Researcher: The target is interleukin 1 receptor type 1: MKVLLRLVCFIALQISSLEAGKCEKRKDKIILAASAYDIDVRSCPLNPNENKGTINWYKNDSKTSISTERDSRIHQHKDKLWFVPAKVEDSGHYYCVVRNSTYCLKIKITAKFVQREPNLCYSAQAIFPQKLPIAGDGQLVCPYLDYFKDENNELPKIQWYKDCKPLLLDNINYIGESSKLIIMNVTEAHKGNYTCLASYTYLGKQYRISRVIELLTLEENRPMRPVIVSPVNETMEVVLEDEDFVEVCSEELDTEQDISHKESEDGLDMNEEYFFGEDKGKSGGKIQ

The starting design is an 83-residue minibinder: MEERLEKFIDKLTLEYIRKNKPGAELLISEVERVIKLYPKEEDYEIEDILENVEFILRESKEAGLTKEDIKEIVKKVEEFLKS

Structure prediction before any mutation:
Amino acid sequence: MKVLLRLVCFIALQISSLEAGKCEKRKDKIILAASAYDIDVRSCPLNPNENKGTINWYKNDSKTSISTERDSRIHQHKDKLWFVPAKVEDSGHYYCVVRNSTYCLKIKITAKFVQREPNLCYSAQAIFPQKLPIAGDGQLVCPYLDYFKDENNELPKIQWYKDCKPLLLDNINYIGESSKLIIMNVTEAHKGNYTCLASYTYLGKQYRISRVIELLTLEENRPMRPVIVSPVNETMEVVLEDEDFVEVCSEELDTEQDISHKESEDGLDMNEEYFFGEDKGKSGGKIQ
Amino acid sequence: MEERLEKFIDKLTLEYIRKNKPGAELLISEVERVIKLYPKEEDYEIEDILENVEFILRESKEAGLTKEDIKEIVKKVEEFLKS
Repeated sequence: MKVLLRLVCFIALQISSLEAGKCEKRKDKIILAASAYDIDVRSCPLNPNENKGTINWYKNDSKTSISTERDSRIHQHKDKLWFVPAKVEDSGHYYCVVRNSTYCLKIKITAKFVQREPNLCYSAQAIFPQKLPIAGDGQLVCPYLDYFKDENNELPKIQWYKDCKPLLLDNINYIGESSKLIIMNVTEAHKGNYTCLASYTYLGKQYRISRVIELLTLEENRPMRPVIVSPVNETMEVVLEDEDFVEVCSEELDTEQDISHKESEDGLDMNEEYFFGEDKGKSGGKIQ
Repeated sequence: MEERLEKFIDKLTLEYIRKNKPGAELLISEVERVIKLYPKEEDYEIEDILENVEFILRESKEAGLTKEDIKEIVKKVEEFLKS
């Protein structure tokens, strides 16, 4: 009797251990492209606060987990997967696995690391759009910097560029504040690609963090073209068309846009080594 | 879908700007990118999209979104995807 009871308990413990070893696959997460050359960090989508267990990262279907050595170019620490720096060849599938004595969960993420375009300070595949209303002040936020706080819980300093030219933070038109760029009196002229650039020291070496934000404007009230339709007095006799009104106004706006566009096309400022792909700062950096 | 999605995202962005939620427009724009990518992948369901949206909305503290805000946004995305 006692031997049989001990055997039954042993078998039950073995069955429970086998079930805890099996990993339930959760639905994939789509991760957007990030810049190669930057330091990059990826969070496990299987939030460890909800899933108490050991977290391990794997590349593809490898049976060997990613290194835990923090001086390895690619390594894991807690729920984070680090690329120090990211390279184009690091693109691919990664699995985050959470395991304890009762369960195992796994999830696939897909990383894509892209290099900057020729003659640009960014890759068009790695842009963060941000939409701001016209009329009034707005802000752009340099995204996903929280992982790069120093020991004093302070974010790295941000340098801002518009269309790959240094942005003058004059405290009148543009104000830099922490991870934010405050834009005074947002207009259509503010549309463009803003680069936020930071330097991060990791294990005694400096790495780049760069993000590119496309500022898009929201127009709540577009100017409407008055259309005179003389034969229809009580029905659709007046149709306002933004297109026609915009065409009339664009003659004056084109002069301003052409000036701004020419400065962007003078791309020689990009070649003045404003921390874009030069030997300073070694990191690609989107956390998606 | 792309034009209908853009109108939905613009409306949602304006709503959160009016609520004085600084940085929310960043995350709402990321939601748009996620939704655009899922139709190009096989075997995804609406629930998969909503889980990814919720993950993105929780990833950044600088947006100032509460748990209630995130739940409301996810619900609105669900309604959009089902319409």

Where do they meet?

Modeller: All structures and binding effects here are computed, not measured. Binder helix 1 lies against target K131, P133, L218 and E220. Helix 2 follows the target strand from F128 to L132 and reaches I30. Helix 3 meets target R26, K29, S43 and P45, and the following loop approaches the target's V141 to D146 segment.

Researcher: Is the candidate with I17L and L26F worth pursuing for binding?

Modeller: Yes, it is predicted to bind better. In helix 1, leucine keeps isoleucine's contact with target P133. In helix 2, F26 retains target Q130 and P143 and trades F128 for Y144. An aromatic ring plausibly suits that proline and tyrosine surface, but neither substitution can be credited alone. Both enter the parent sequence, the best design so far.

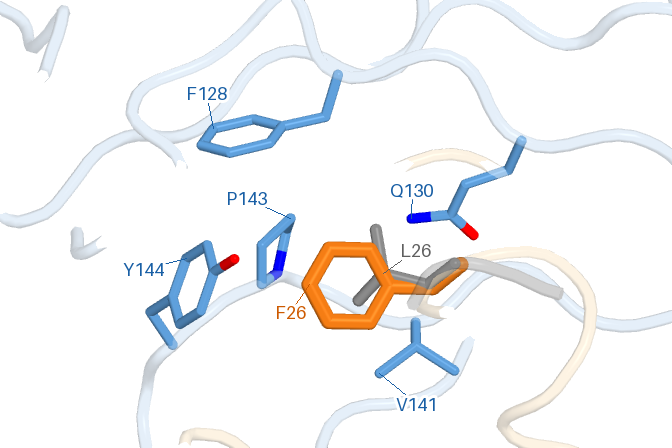
L26F beside target F128, Q130, V141, P143 and Y144, with the old side chain gray, the new one orange and target residues blue. Only one of the repeated predictions is pictured each time, with dashes for its possible hydrogen bonds; the description keeps to bonds found in a majority of the models.

Researcher: Does E62Q do anything to binding at all?

Modeller: Yes, it strengthens predicted binding. The loop glutamate forms a salt bridge with target K149 but sits near negatively charged D146. Glutamine rests against target V141, L145 and D146, and hydrogen bonds to S179 and the backbone of C142, Y144 and L145. The neutral amide probably relieves repulsion while supplying a donor that glutamate lacks. E62Q is carried forward.

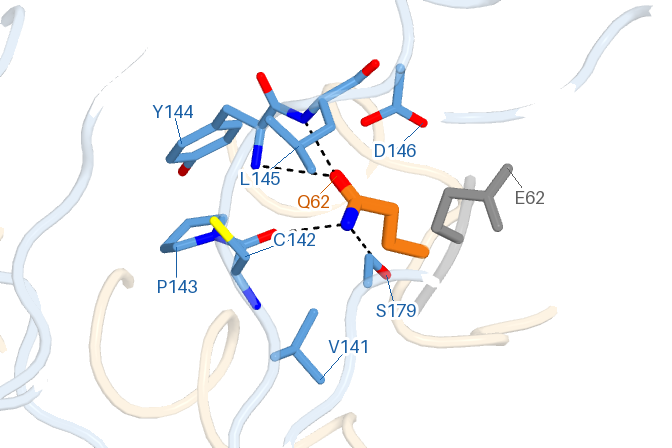
E62Q with target V141 through D146 and S179.

Researcher: What is the impact of E59D on binding strength?

Modeller: Predicted strength is essentially unaffected. The shorter acid in helix 3 keeps hydrogen bonds to target S43 and Y147, loses the packing against Y144 and adds a backbone hydrogen bond to Y147. These changes may offset each other. The parent sequence keeps E59.

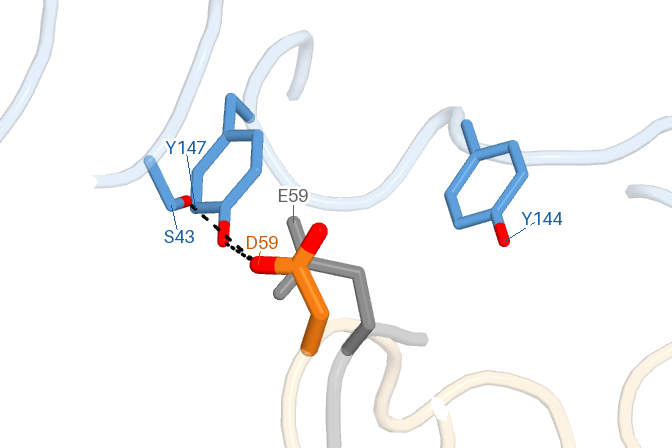
E59D with target S43, Y144 and Y147.

Researcher: Is P22H with Y44W worth pursuing?

Modeller: No, it is predicted to bind far worse. Binder P22 in helix 2 touches target Q139, while binder loop residue Y44 only grazes target K27 and D28. The candidate cannot be placed reliably, so no new contacts explain the drop or single out either substitution. Neither is kept.

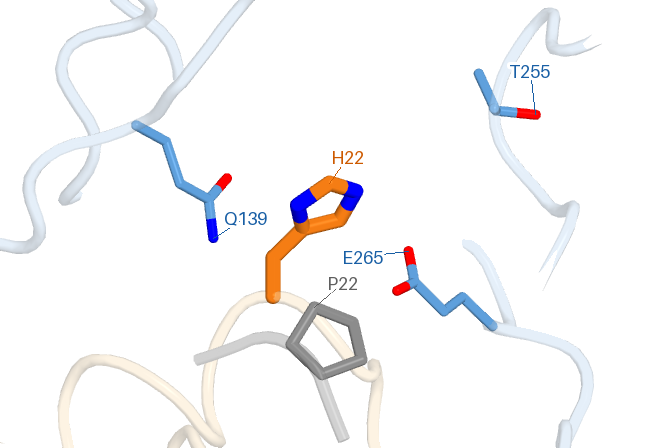
P22H with target Q139, T255 and E265.

Researcher: Does D43Q do anything to binding?

Modeller: Not really, it is modelled as neutral. This loop position loses its backbone hydrogen bond to target K27, and glutamine finds no lasting partner. That bond seems dispensable, but with nothing gained, D43 stays.

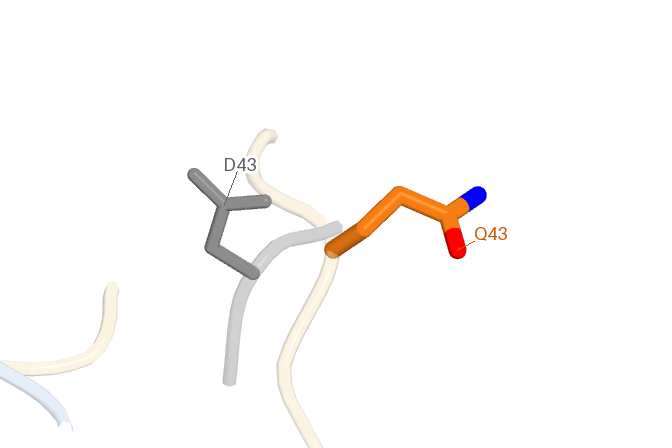
D43Q, with no target residue near enough to draw.

Researcher: Identify the impact of I56V together with S60F.

Modeller: Predicted binding strength falls sharply. In helix 3, valine loses isoleucine's faint touch on target Y144. In the loop, serine lies against target Y144 and hydrogen bonds to D146, whereas phenylalanine meets V141 instead. Replacing a small hydroxyl-bearing side chain with a bulky ring may disturb the fit, though I56V could share the responsibility. Both are dropped.

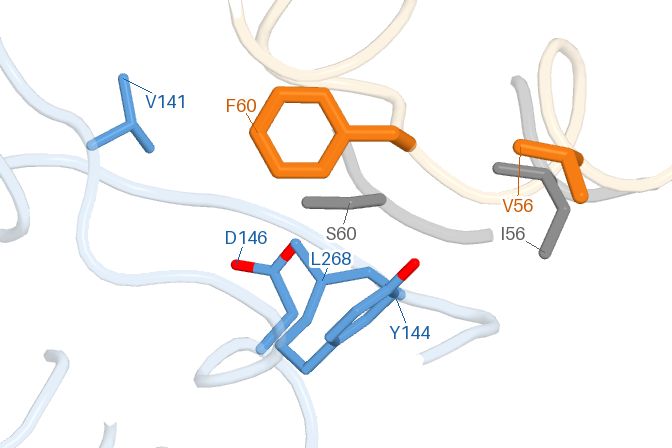
S60F and I56V with target V141, Y144, D146 and L268.

Researcher: Is the P39A candidate worth pursuing?

Modeller: Not for binding, which is predicted to be about unchanged. Neither residue holds a target contact from this loop. Elsewhere, contacts are exchanged, with binder E41 replacing E51 as the salt bridge partner of target K29. P39 stays.

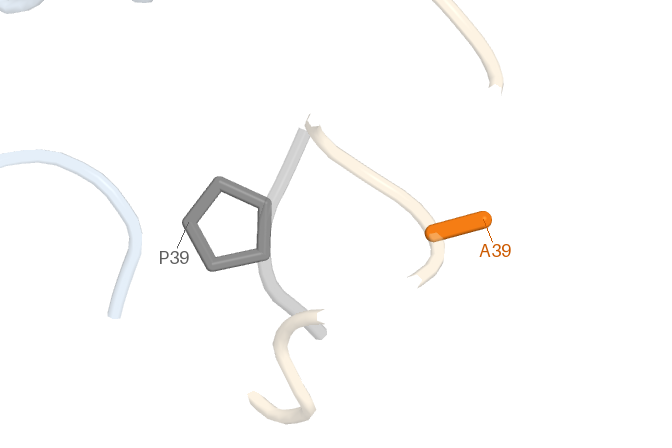
P39A, with no target residue within drawing range.

Researcher: Does F55E affect binding at all?

Modeller: Yes, it weakens predicted binding. Phenylalanine in helix 3 covers target S43 and P45, while glutamate touches only P45. A charged group is probably a poor replacement for a broad nonpolar face here, and F55 is retained.

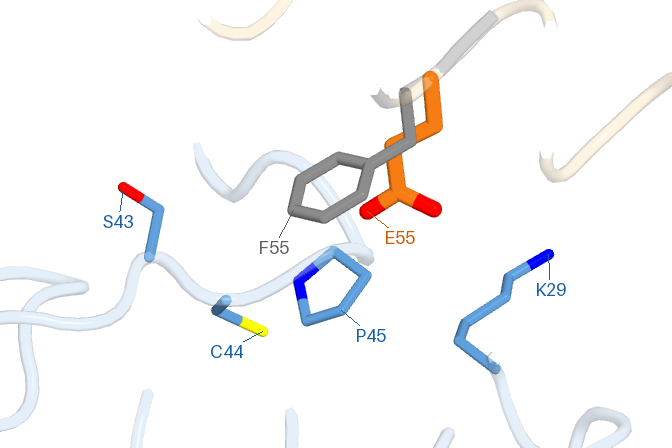
F55E with target K29, S43, C44 and P45.

Researcher: And what is the impact of F55M?

Modeller: Computed binding strength is about the same. Methionine loses target S43 but keeps P45 and reaches I107. Set beside F55E, this suggests that nonpolar character matters more than the ring itself. The parent sequence is unchanged.

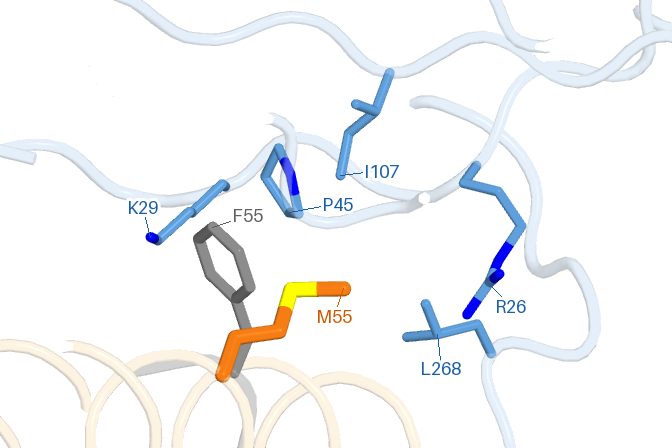
F55M with target R26, K29, P45, I107 and L268.

Researcher: Is L14A with E51S worth pursuing?

Modeller: No, it is expected to bind far worse. In helix 1, alanine gives up leucine's packing against target P133, L218 and E220. In helix 3, serine replaces salt bridges to target R26 and K29 with a hydrogen bond to D28, and the binder adopts a different orientation. Either loss could contribute, and neither substitution is kept.

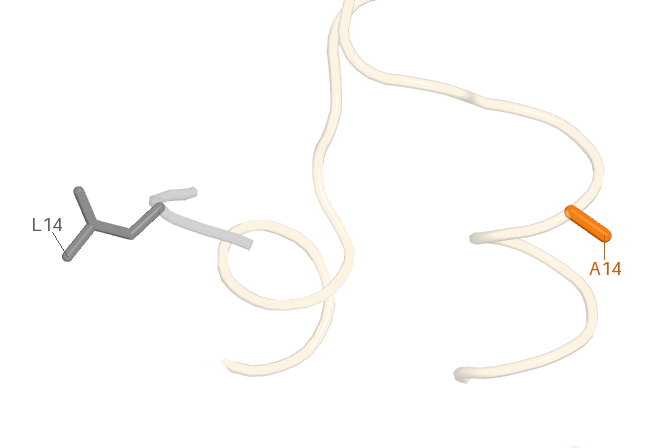
L14A, with no target residue close enough to show.

Researcher: Does L14V with Q62E do anything to binding?

Modeller: Yes, it greatly weakens predicted binding. Valine loses leucine's target contacts, and binder D10 and L17 lose theirs too. Glutamate at 62 regains target K149 but forfeits the amide's hydrogen bonds and again sits near D146. The earlier E62Q result implicates this reversal, while valine's share is uncertain. Both are discarded.

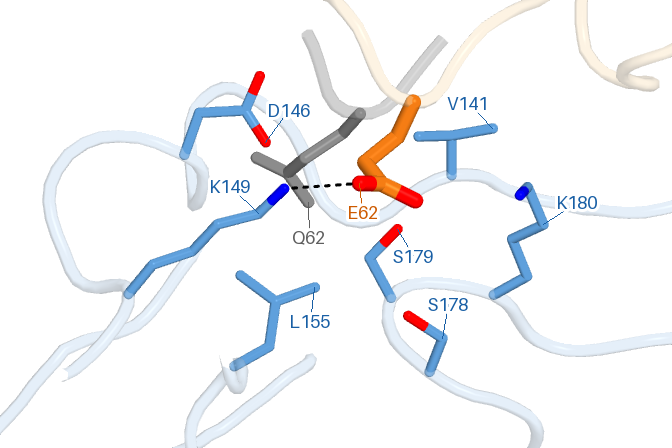
Q62E with target V141, D146, K149, L155 and S179.

Researcher: Identify the impact of Q62M.

Modeller: Predicted binding strength decreases. Methionine still touches target V141 and D146, but the hydrogen bonds to the target backbone and S179 disappear. Glutamine's advantage therefore seems to involve its amide as well as its lack of charge. Q62 stays.

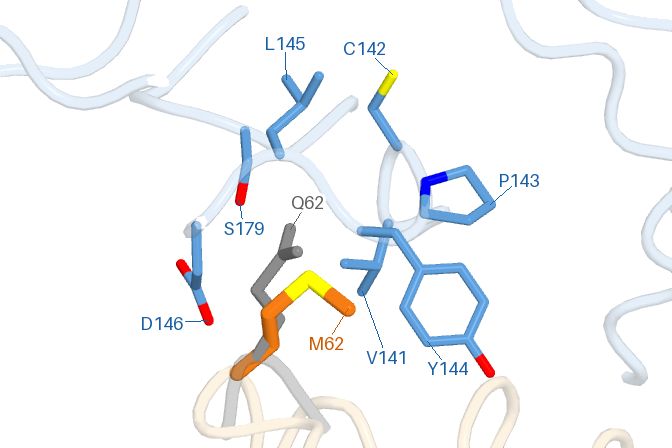
Q62M with target V141 through D146 and S179.

Researcher: Is the E59Y candidate worth pursuing?

Modeller: Not for binding, as the prediction hardly moves. Tyrosine keeps the contact with target Y144 but drops the hydrogen bonds to S43 and Y147. Together with E59D, this suggests a tolerant position where those bonds are not essential. E59 remains.

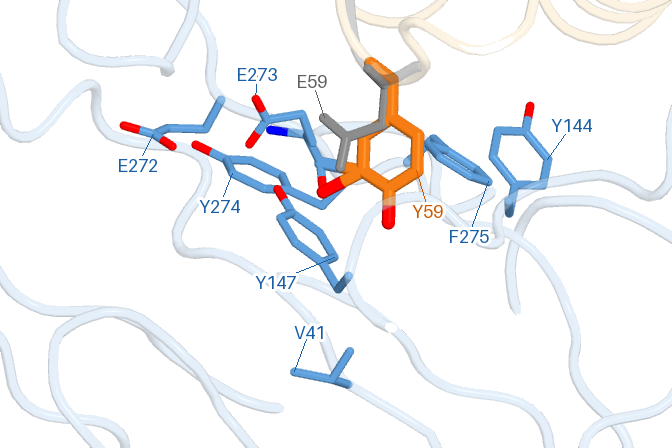
E59Y with target V41, Y144, Y147 and E272 through F275.

Researcher: Does L14M change binding at all?

Modeller: Not really, it is predicted to be neutral. Methionine loses target E220 but preserves P133 and L218, which alanine and valine miss in their paired candidates. A longer nonpolar side chain seems necessary to reach that patch. The parent sequence keeps leucine.

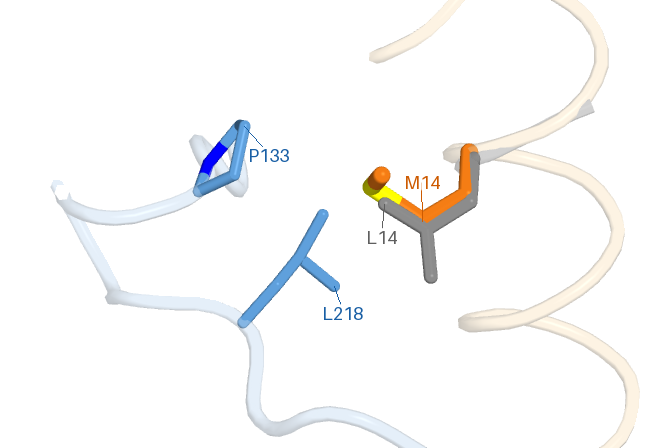
L14M with target P133 and L218.

Researcher: What impact does L37V have?

Modeller: Modelled binding strength is essentially unaffected. From helix 2, both side chains lie against target I30, so the smaller one apparently suffices. The substitution is not carried forward.

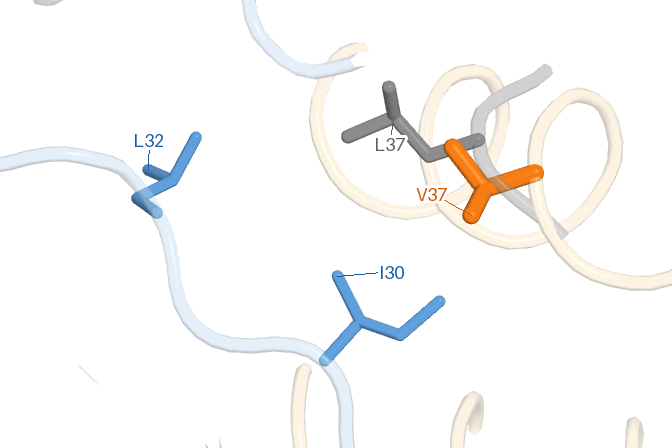
L37V with target I30 and L32.

Researcher: Is E25N worth pursuing for binding?

Modeller: Yes, it is predicted to bind better. Glutamate in helix 2 leans on target L132, whereas asparagine fits against Q130 and K131 and hydrogen bonds to the K131 backbone. The short amide probably suits the polar backbone of this strand. E25N joins the parent sequence.

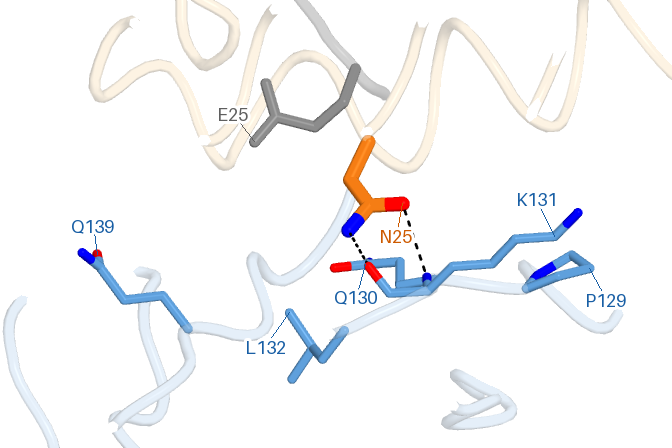
E25N with target P129, Q130, K131, L132 and Q139.

Researcher: Which design is best overall?

Modeller: The one carrying I17L, E25N, L26F and E62Q. It has a confidently modelled interface and is predicted to bind far better than the start: MEERLEKFIDKLTLEYLRKNKPGANFLISEVERVIKLYPKEEDYEIEDILENVEFILRESKQAGLTKEDIKEIVKKVEEFLKS

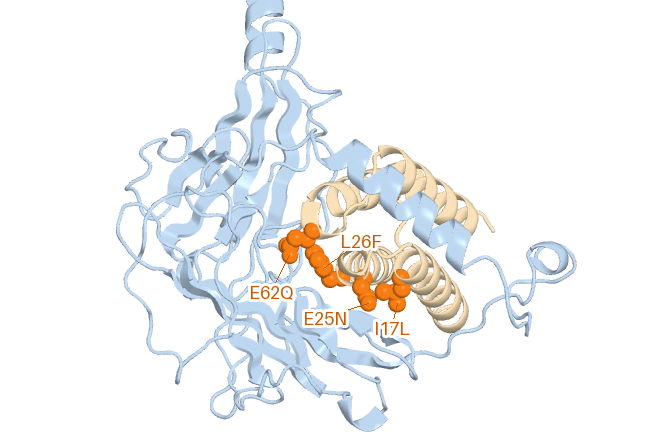
The final complex, with the target pale blue, the binder pale orange and side chains that differ from the start as orange spheres.

Researcher: What does this target want from a binder?

Modeller: Most clearly, the predictions favor neutral amides that reach the target backbone: glutamine at binder position 62 for the target's C142 to L145 loop, and asparagine at 25 for target K131. They also favor leucine or methionine at 14 against target P133 and L218, and phenylalanine or methionine at 55 against target P45.

Support for binder F26 near target Y144, S60 beside target D146 and E51 facing target R26 and K29 is less direct, coming from paired substitutions. Binder positions 37, 39, 43 and 59 tolerate the replacements tried, without gain.

The predictions argue against glutamate at 55 or 62 and methionine at 62. With less certainty about individual causes, they also discourage short side chains at 14, a bulky ring at 60, and P22H combined with Y44W.